The target was the USP domain of ubiquitin carboxyl-terminal hydrolase 20 from Arabidopsis thaliana.

Target sequence: AGLWNLGNSCFLNSVFQCFTHTVPLIESLLSFRYEVPCHCGNEFFCVIRAIRYHIEAALRPERCPIAPYFFFDNLNYFSPDFQRYQQEDAHEFLQAFLEKLEICGSDRTSFRGDITSQDVFSGRLISGLRCCNCDYVSETYEKSVGLSLEIEDVDTLGSALESFTRVEKLDEQLTCDNCNEKVSKEKQLLLDKLPLVATFHLKRFKNNGLYMEKIYKHVKIPLEIDLQPYMRNIQENEVSTKYHLYALVEHFGYSVAYGHYSSYVRSAPKIWHHFDDSKVTRIDEDMVLSQDSYILFYARE

Starting minibinder sequence: GLSMAEIGLEIREELMDELANAPPTSNVQYQKDFTQEFIDKLRANPDTPDEQIKGIVIQLKGKVKRVLEQ

Structure prediction before any mutation:
């Protein structure tokens, strides 16, 4: 169903349409027992109960648009910077929402402790620093919820991912813990653990010292992508590294404040819909691929 | 840069004409409807800043080009 715009709330609507078509998220949230105590400490707003209620409404056969007042009236729960009637960055909202889901569900004393909604989108990166003098490599693991990809110098999602995982020589010399010399170091980020749903945020808004500027260029996106080339280890397990596109968020316009978000979502095999707040229209798959995506949602096969 | 009148003419005369002369596929029709919606929005909001209109035109030009190349 479509979602009413309650006052510059298209950033919320576009993200929610992606959530209500994310199968592992829906399955996780609908398995959560409502009698389980909310351990987030908020008597008036529980993000898990609110999203469960929303999903149940969205799954009804009714065709009337839904008004997500519970979320709109509680935007400040997700961030002190979020207020009603102000357009926000859909990526910032996505990240804040998933963070609050994790916090709300983090008490492992709950019944049916298989609520893994936060694990749907979470993966892990490995950051390596190699000393150019002694070849010692220090490694750090980093939890990640999606990837934020630079797109200024690339034209495809694959090239953006290659650039993200490329070996990069640091400008600054640092002291090596192994050889104790002030040396040049090389950094590389690689994927270590893949999420059930990979999100890719195309970094279109950059600071030019005075304003946020938008990068308008089209980035070619595939219906299917294999993440194996970007991983630290060759995948030897039965876990797939192949992903298929099922949703995307587009930003149309000049800036976060003076633009519009909408989403394109696969409702069934080869059947796509454009969700523009309350307006829902069917769109051909090849037309979806020609859109100017901002956030991409790929499900593991 | 470009005035509001010049930008409106560019959208209407260049983009809509190119779409009208293309084979009438469902994708071409989708893009015609999308582009017309923003022409209507610009007409309804004559005080839209020129910088915002330039961004819209950039995206519309790209979308039309990609549809016509299909």
């Amino acid at each position: 169903a479509g979602l009413w715009n309650l006052g510059n709330s298209c950033f919320l609507n576009s993200v929610f349409q992606c959530f209500t078509h994310t199968v592992p998220l829906i399955e996780s949230l609908l398995s959560f027992r409502y009698e389980v105590p909310c351990h987030c400490g908020n008597e008036f707003f529980c993000v898990i109960r609110a999203i469960r209620y929303h999903i149940e409404a969205a799954l009804r056969p009714e065709r009337c648009p839904i008004a997500p007042y519970f979320f709109f009236d509680n935007l400040n729960y997700f961030s002190p910077d979020f207020q009603r009637y102000q357009q926000e960055d859909a990526h910032e909202f996505l990240q804040a929402f998933l963070e609050k889901l994790e916090i709300c569900g983090s008490d492992r004393t709950s019944f049916r402790g298989d609520i893994t909604s936060q694990d749907v989108f979470s993966g892990r990166l490995i950051s390596g620093l190699r000393c150019c003098n002694c070849d010692y490599v220090s490694e750090t693991y980093e939890k990640s919820v999606g990837l934020s990809l630079e797109i200024e110098d690339v034209d495809t999602l694959g090239s953006a991912l290659e650039s993200f995982t490329r070996v990069e020589k640091l400008d600054e010399q640092l002291t090596c813990d192994n050889c104790n010399e002030k040396v040049s170091k090389e950094k590389q980020l690689l994927l270590d653990k893949l999420p059930l749903v990979a999100t890719f945020h195309l970094k279109r808004f950059k600071n030019n010292g005075l304003y946020m500027e938008k990068i308008y260029k089209h980035v070619k996106i595939p219906l299917e992508i294999d993440l194996q080339p970007y991983m630290r280890n060759i995948q030897e397990n039965e876990v797939s590294t192949k992903y298929h596109l099922y949703a995307l968020v587009e930003h149309f316009g000049y800036s976060v404040a003076y633009g519009h978000y909408s989403s394109y979502v696969r409702s069934a095999p080869k059947i796509w819909h454009h969700f523009d707040d309350s307006k829902v229209t069917r769109i051909d798959e090849d037309m979806v691929l020609s859109q100017d995506s901002y956030i991409l949602f790929y499900a593991r096969e | 840069g470009l005035s509001m009148a010049e930008i409106g003419l560019e959208i209407r005369e260049e983009l809509m004409d190119e779409l009208a002369n293309a084979p009438p596929t469902s994708n071409v029709q989708y893009q015609k409807d999308f582009t017309q919606e923003f022409i209507d929005k610009l007409r309804a909001n004559p005080d839209t800043p020129d910088e915002q209109i330039k961004g819209i035109v950039i995206q519309l030009k790209g979308k039309v080009k990609r549809v016509l190349e299909q």

Every structure and effect on binding described here was predicted by computation, not measured.

The first variant made the change N27Y in helix 2 of the binder, where Asn27 hydrogen-bonded to the target's Asp286 and lay against its Met287. Predicted affinity decreased sharply, and the starting design remained the current lead. No reliable complex emerged, so the cause is uncertain, but a bulky ring may not fit where the short amide did.

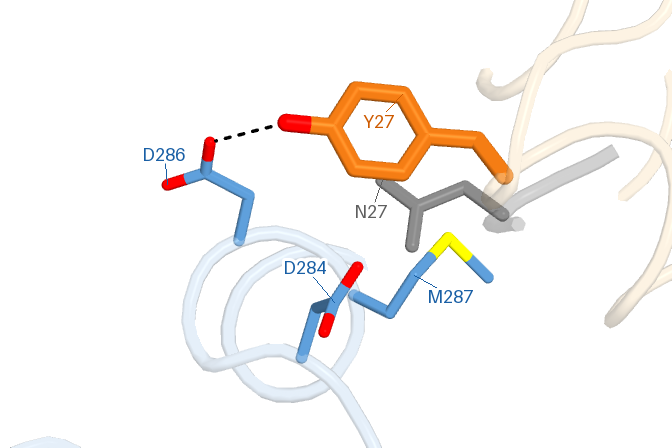
N27Y, with the old side chain in gray, the new one in orange, and target residues Asp284, Asp286 and Met287 in blue. Each close-up shows one of several predicted models, with close polar atoms joined by dashes; the discussion ignores those that don't recur across predictions.

G55A added a methyl group in helix 3, where Gly55 only grazed the target's Tyr216. The change was predicted to strengthen binding, and this variant became the current lead. Ala55 nestled against target residues Tyr216, Gly253 and Tyr254. The binder's Pro49 also met the target's Tyr258, and the binder's Gln52 gained a hydrogen bond to the backbone of target Tyr254. The methyl probably filled a small gap, and alanine may also have steadied the helix.

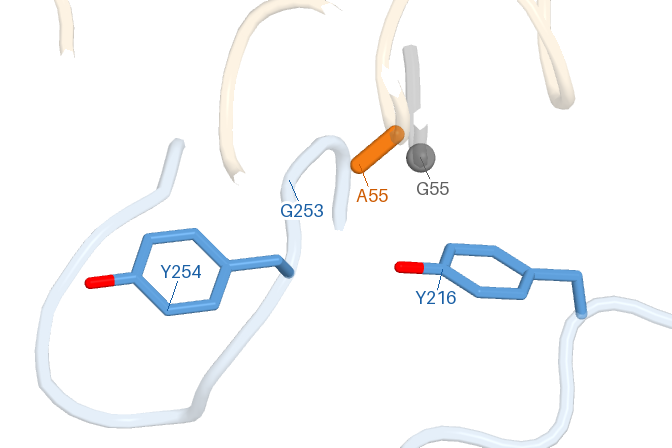
G55A beside the target's Tyr216, Gly253 and Tyr254.

A55N put a larger, polar side chain in place of the methyl that touched the target's Tyr216, Gly253 and Tyr254. It scored far below the current lead and was dropped. Asn55 kept only Tyr216, while binder residues Pro49, Glu51 and Gln52 lost contacts with the target's Tyr258 or Tyr254. New contacts from binder Tyr30 to target Tyr264 and from binder Ile56 to target Gly253 did not compensate. The amide likely lacked room and shifted the binder.

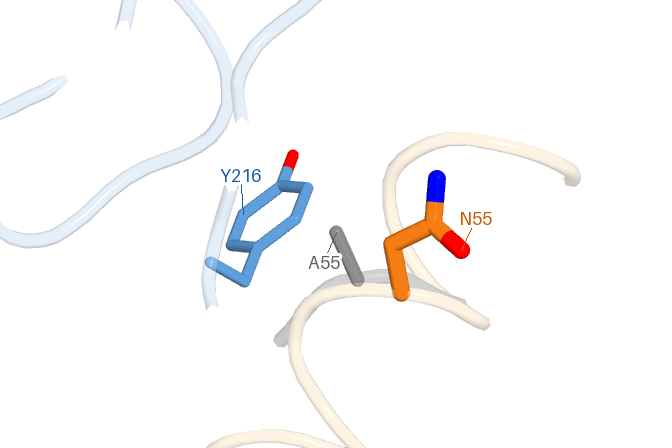
A55N and the target's Tyr216, with the old binder superimposed on the new pose.

In helix 2, Q31M replaced a glutamine that rested on the target's Met287. Predicted affinity was essentially unchanged, and Gln31 stayed. Met31 only brushed Met287, so its greater hydrophobicity apparently found little use.

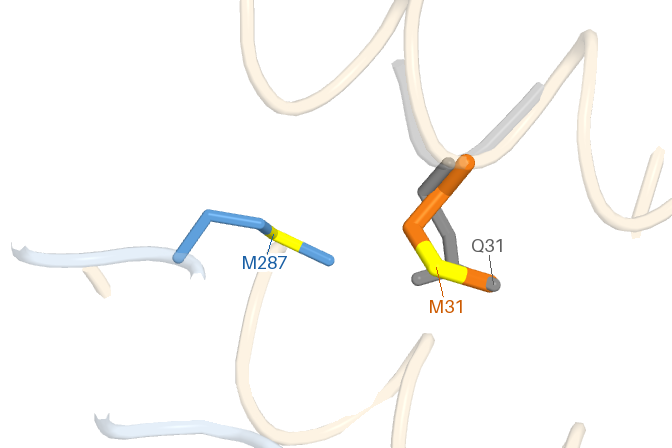
Q31M near the target's Met287.

R43K exchanged one positive residue for another at a helix 2 position with no lasting target contact. The variant scored about level with the current lead and was not kept. Lys43 did not engage the target either, which probably explains the indifference.

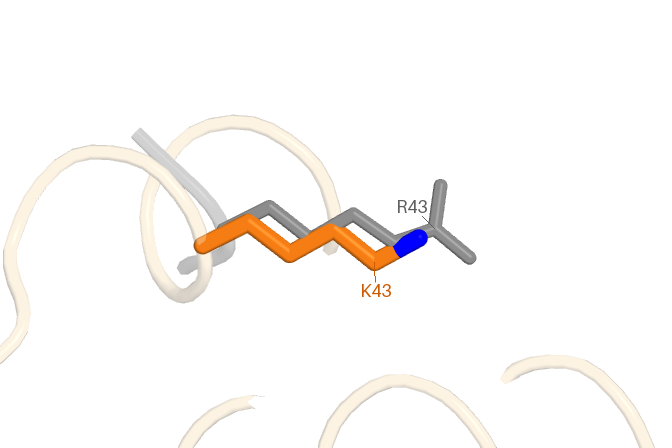
R43K, with no target residue near enough to show.

F38L trimmed a helix 2 side chain that leaned on the target's Phe252. The change made little difference to predicted binding and was set aside. Leu38 still reached Phe252, suggesting that this contact did not require an aromatic ring.

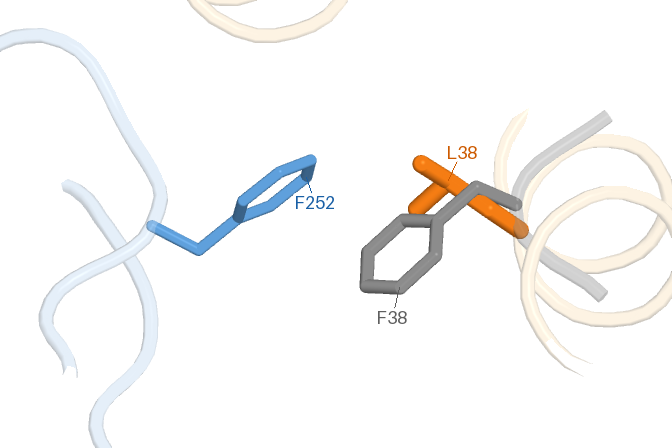
F38L next to the target's Phe252.

A55P placed proline in helix 3, where alanine sat against the target's Tyr216, Gly253 and Tyr254. It was predicted to weaken binding greatly, so Ala55 stayed. Pro55 touched only Tyr216, and the contacts gained and lost elsewhere matched those seen with asparagine. Proline can distort a helix, but the shared pattern suggested a space suited to a methyl and little more.

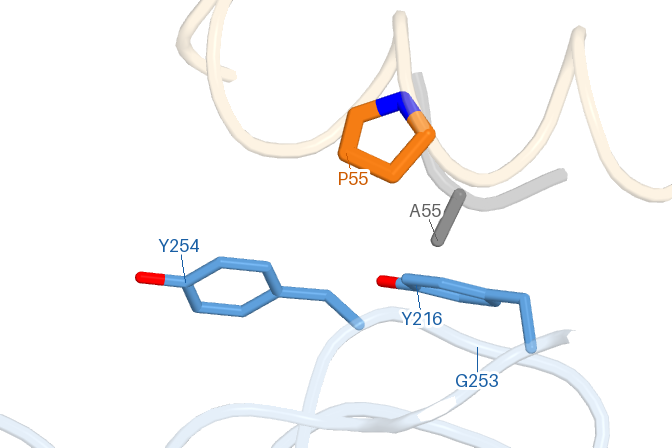
A55P with the target's Tyr216, Gly253 and Tyr254.

I56V shortened the neighboring helix 3 residue, which contacted the target's Phe252. Predicted affinity held roughly steady, and the current lead kept Ile56. Valine preserved the contact, so isoleucine's extra carbon seemed to contribute little.

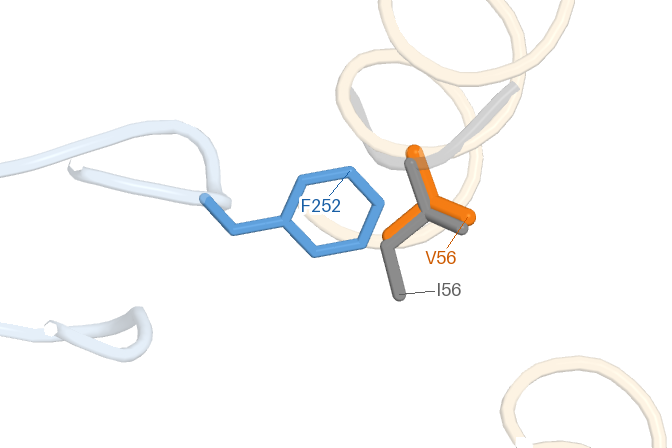
I56V beside the target's Phe252.

E37N removed a negative charge from helix 2, where Glu37 formed a salt bridge with the target's Lys279 but also lay near its negatively charged Asp276. The variant scored about the same as the current lead and was not adopted. Asn37 barely reached Lys279. Losing an attraction and a repulsion together may have left the balance unchanged.

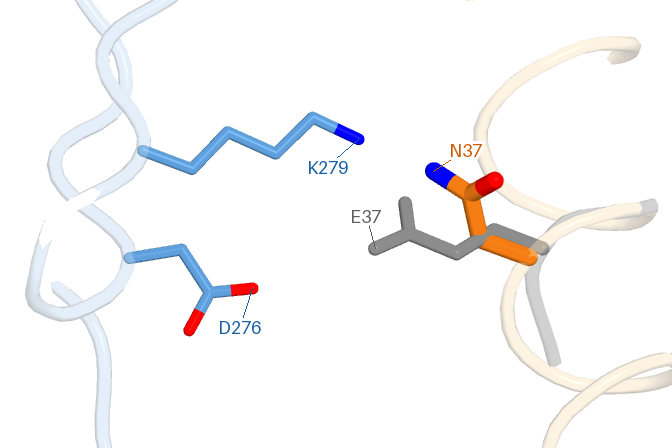
E37N near the target's Asp276 and Lys279.

F38E introduced a negative charge in place of the helix 2 ring that touched the target's Phe252. Predicted affinity increased, and the change joined G55A in the current lead. Glu38 still lay against Phe252, presumably through its methylene groups, while the binder's Arg66 lost a hydrogen bond to the target's His218. As with leucine, the ring appeared dispensable, but the contacts did not explain the gain.

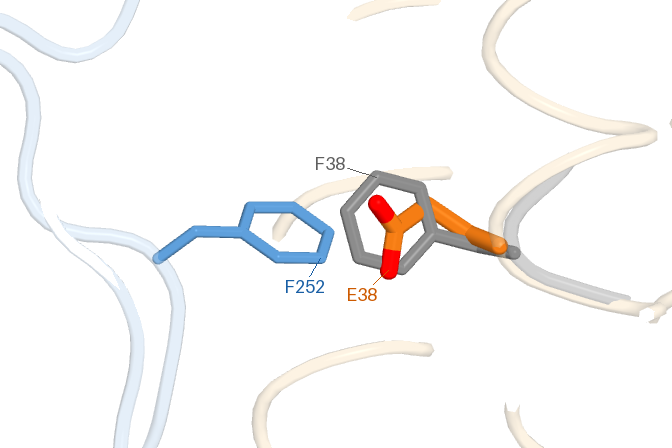
F38E alongside the target's Phe252.

Q31M was tried again in this new background, where Gln31 of helix 2 only skimmed the target's Met287. Once more predicted binding hardly moved, and glutamine was retained. This time Met31 did settle against Met287, suggesting that closer packing here was worth little.

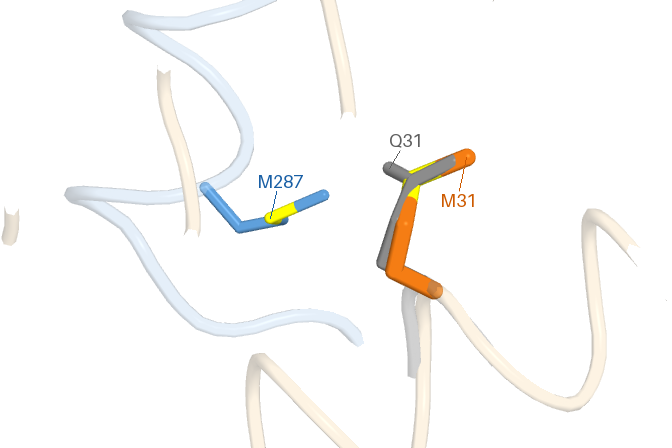
Q31M with the target's Met287.

P49V altered the loop before helix 3, where Pro49 rested against the target's Tyr258. The variant scored far below the current lead and was discarded. It could not be placed on the target with confidence, leaving its contacts unknown. Proline's rigid ring may have both shaped the loop and offered a compact surface to the tyrosine.

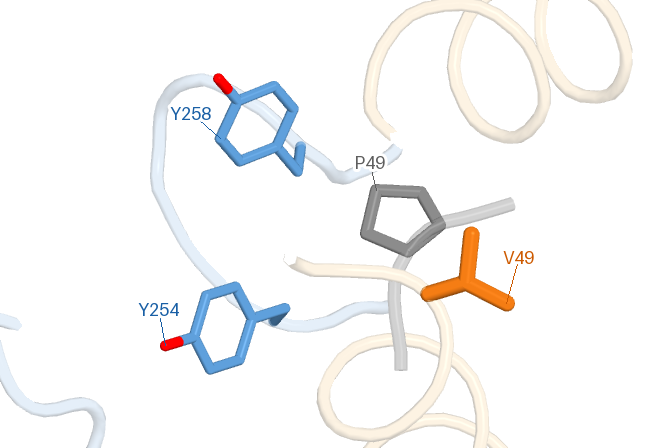
P49V near the target's Tyr254 and Tyr258.

R12F replaced a charged residue with an aromatic one in helix 1, where Arg12 had no consistent contact with the target. The change was predicted to strengthen binding and was carried into the current lead. Phe12 made no steady contact either, although the binder's Arg66 regained its hydrogen bond to the target's His218. An indirect effect through the binder's fold was possible, but the contacts did not establish one.

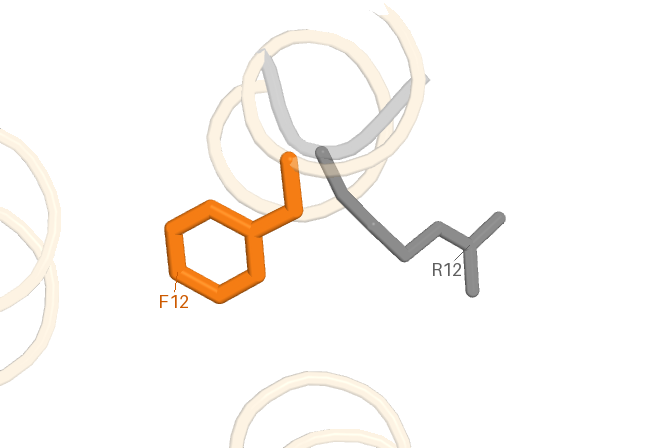
R12F, with no target residue close enough to appear.

K63H changed a helix 3 lysine that formed salt bridges with the target's Glu250 and Asp292, hydrogen-bonded to its Gln291 and lay along its Phe252. Predicted affinity decreased, so Lys63 stayed. His63 still touched Phe252, but it made hydrogen bonds in place of the salt bridges and lost the bond to Gln291. Binder Gln59 also lost its bond to Asp292, while binder Tyr30 picked up target Thr281. A shorter, mostly neutral histidine was probably a poorer partner for this acidic patch.

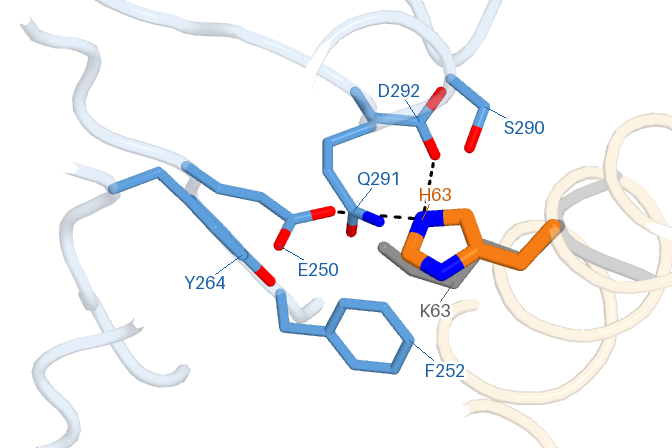
K63H among the target's Glu250, Phe252, Tyr264, Ser290, Gln291 and Asp292.

P49Y substituted an aromatic side chain for the loop proline that contacted the target's Tyr258. Predicted affinity decreased steeply, and the change was rejected. As with valine, no dependable bound arrangement was found. Similar results from such different side chains pointed to the loss of proline itself as the likely cause.

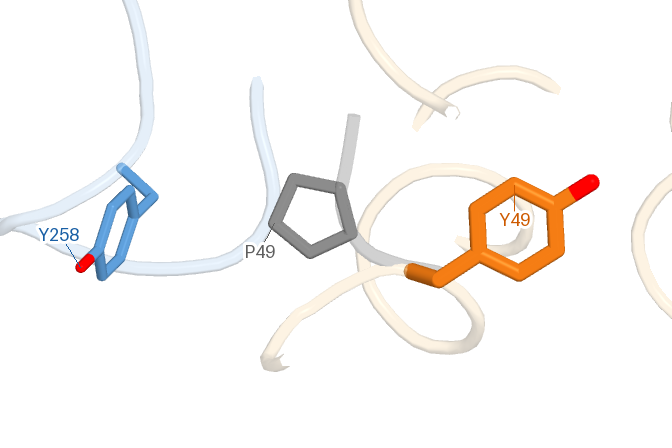
P49Y beside the target's Tyr258.

R66Q neutralized a helix 3 arginine that formed a salt bridge with the target's Asp292, touched its His218 and Ser290, and hydrogen-bonded to His218 and the Ser290 backbone. The change was predicted to weaken binding and was not kept. Gln66 retained the His218 interactions and still touched Ser290, but lost the salt bridge and the backbone bond. The binder's Gln59 and Lys63 also lost their links to Asp292, suggesting that arginine helped hold a wider polar network together.

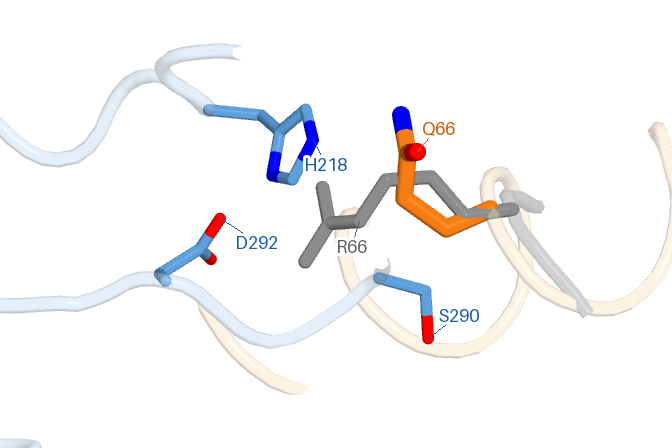
R66Q with the target's His218, Ser290 and Asp292.

The best design overall combined G55A, F38E and R12F. It scored far above the starting design, and its interface was predicted with confidence.

Final minibinder sequence: GLSMAEIGLEIFEELMDELANAPPTSNVQYQKDFTQEEIDKLRANPDTPDEQIKAIVIQLKGKVKRVLEQ

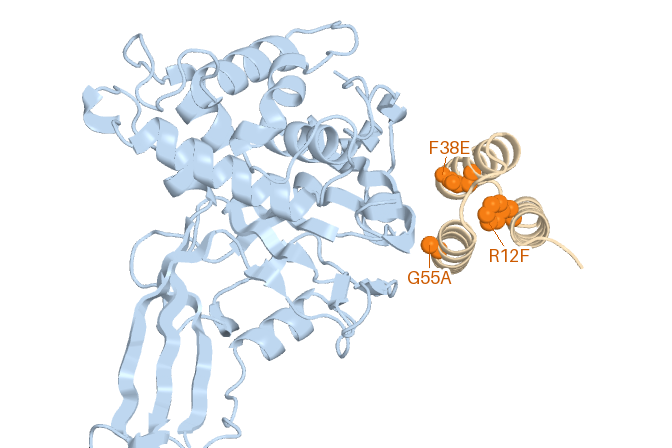
The whole final complex, with the target in pale blue, the binder in pale orange and the side chains that differ from the start as orange spheres.

Against this target, the predictions favored long, positive side chains at binder positions 63 and 66, facing the acidic patch formed by the target's Glu250 and Asp292, with binder Gln59 sharing in the network. They favored alanine at position 55, against the target's Tyr216, Gly253 and Tyr254, and proline at 49, against its Tyr258. At position 27, beside the target's Asp286 and Met287, asparagine was much preferred to tyrosine.

The target's Phe252 was surrounded by binder residues including Phe34, Glu38, Ile56 and Leu60. Here position 56 tolerated valine and position 38 did best with glutamate, while 34 and 60 went untested. Phenylalanine at 12 helped for unclear reasons, and the changes tried at 31, 37 and 43 mattered little. The predictions argued against glycine and especially asparagine or proline at 55, a bulky ring at 27, replacing Pro49, and giving up the positive charge at 63 or 66.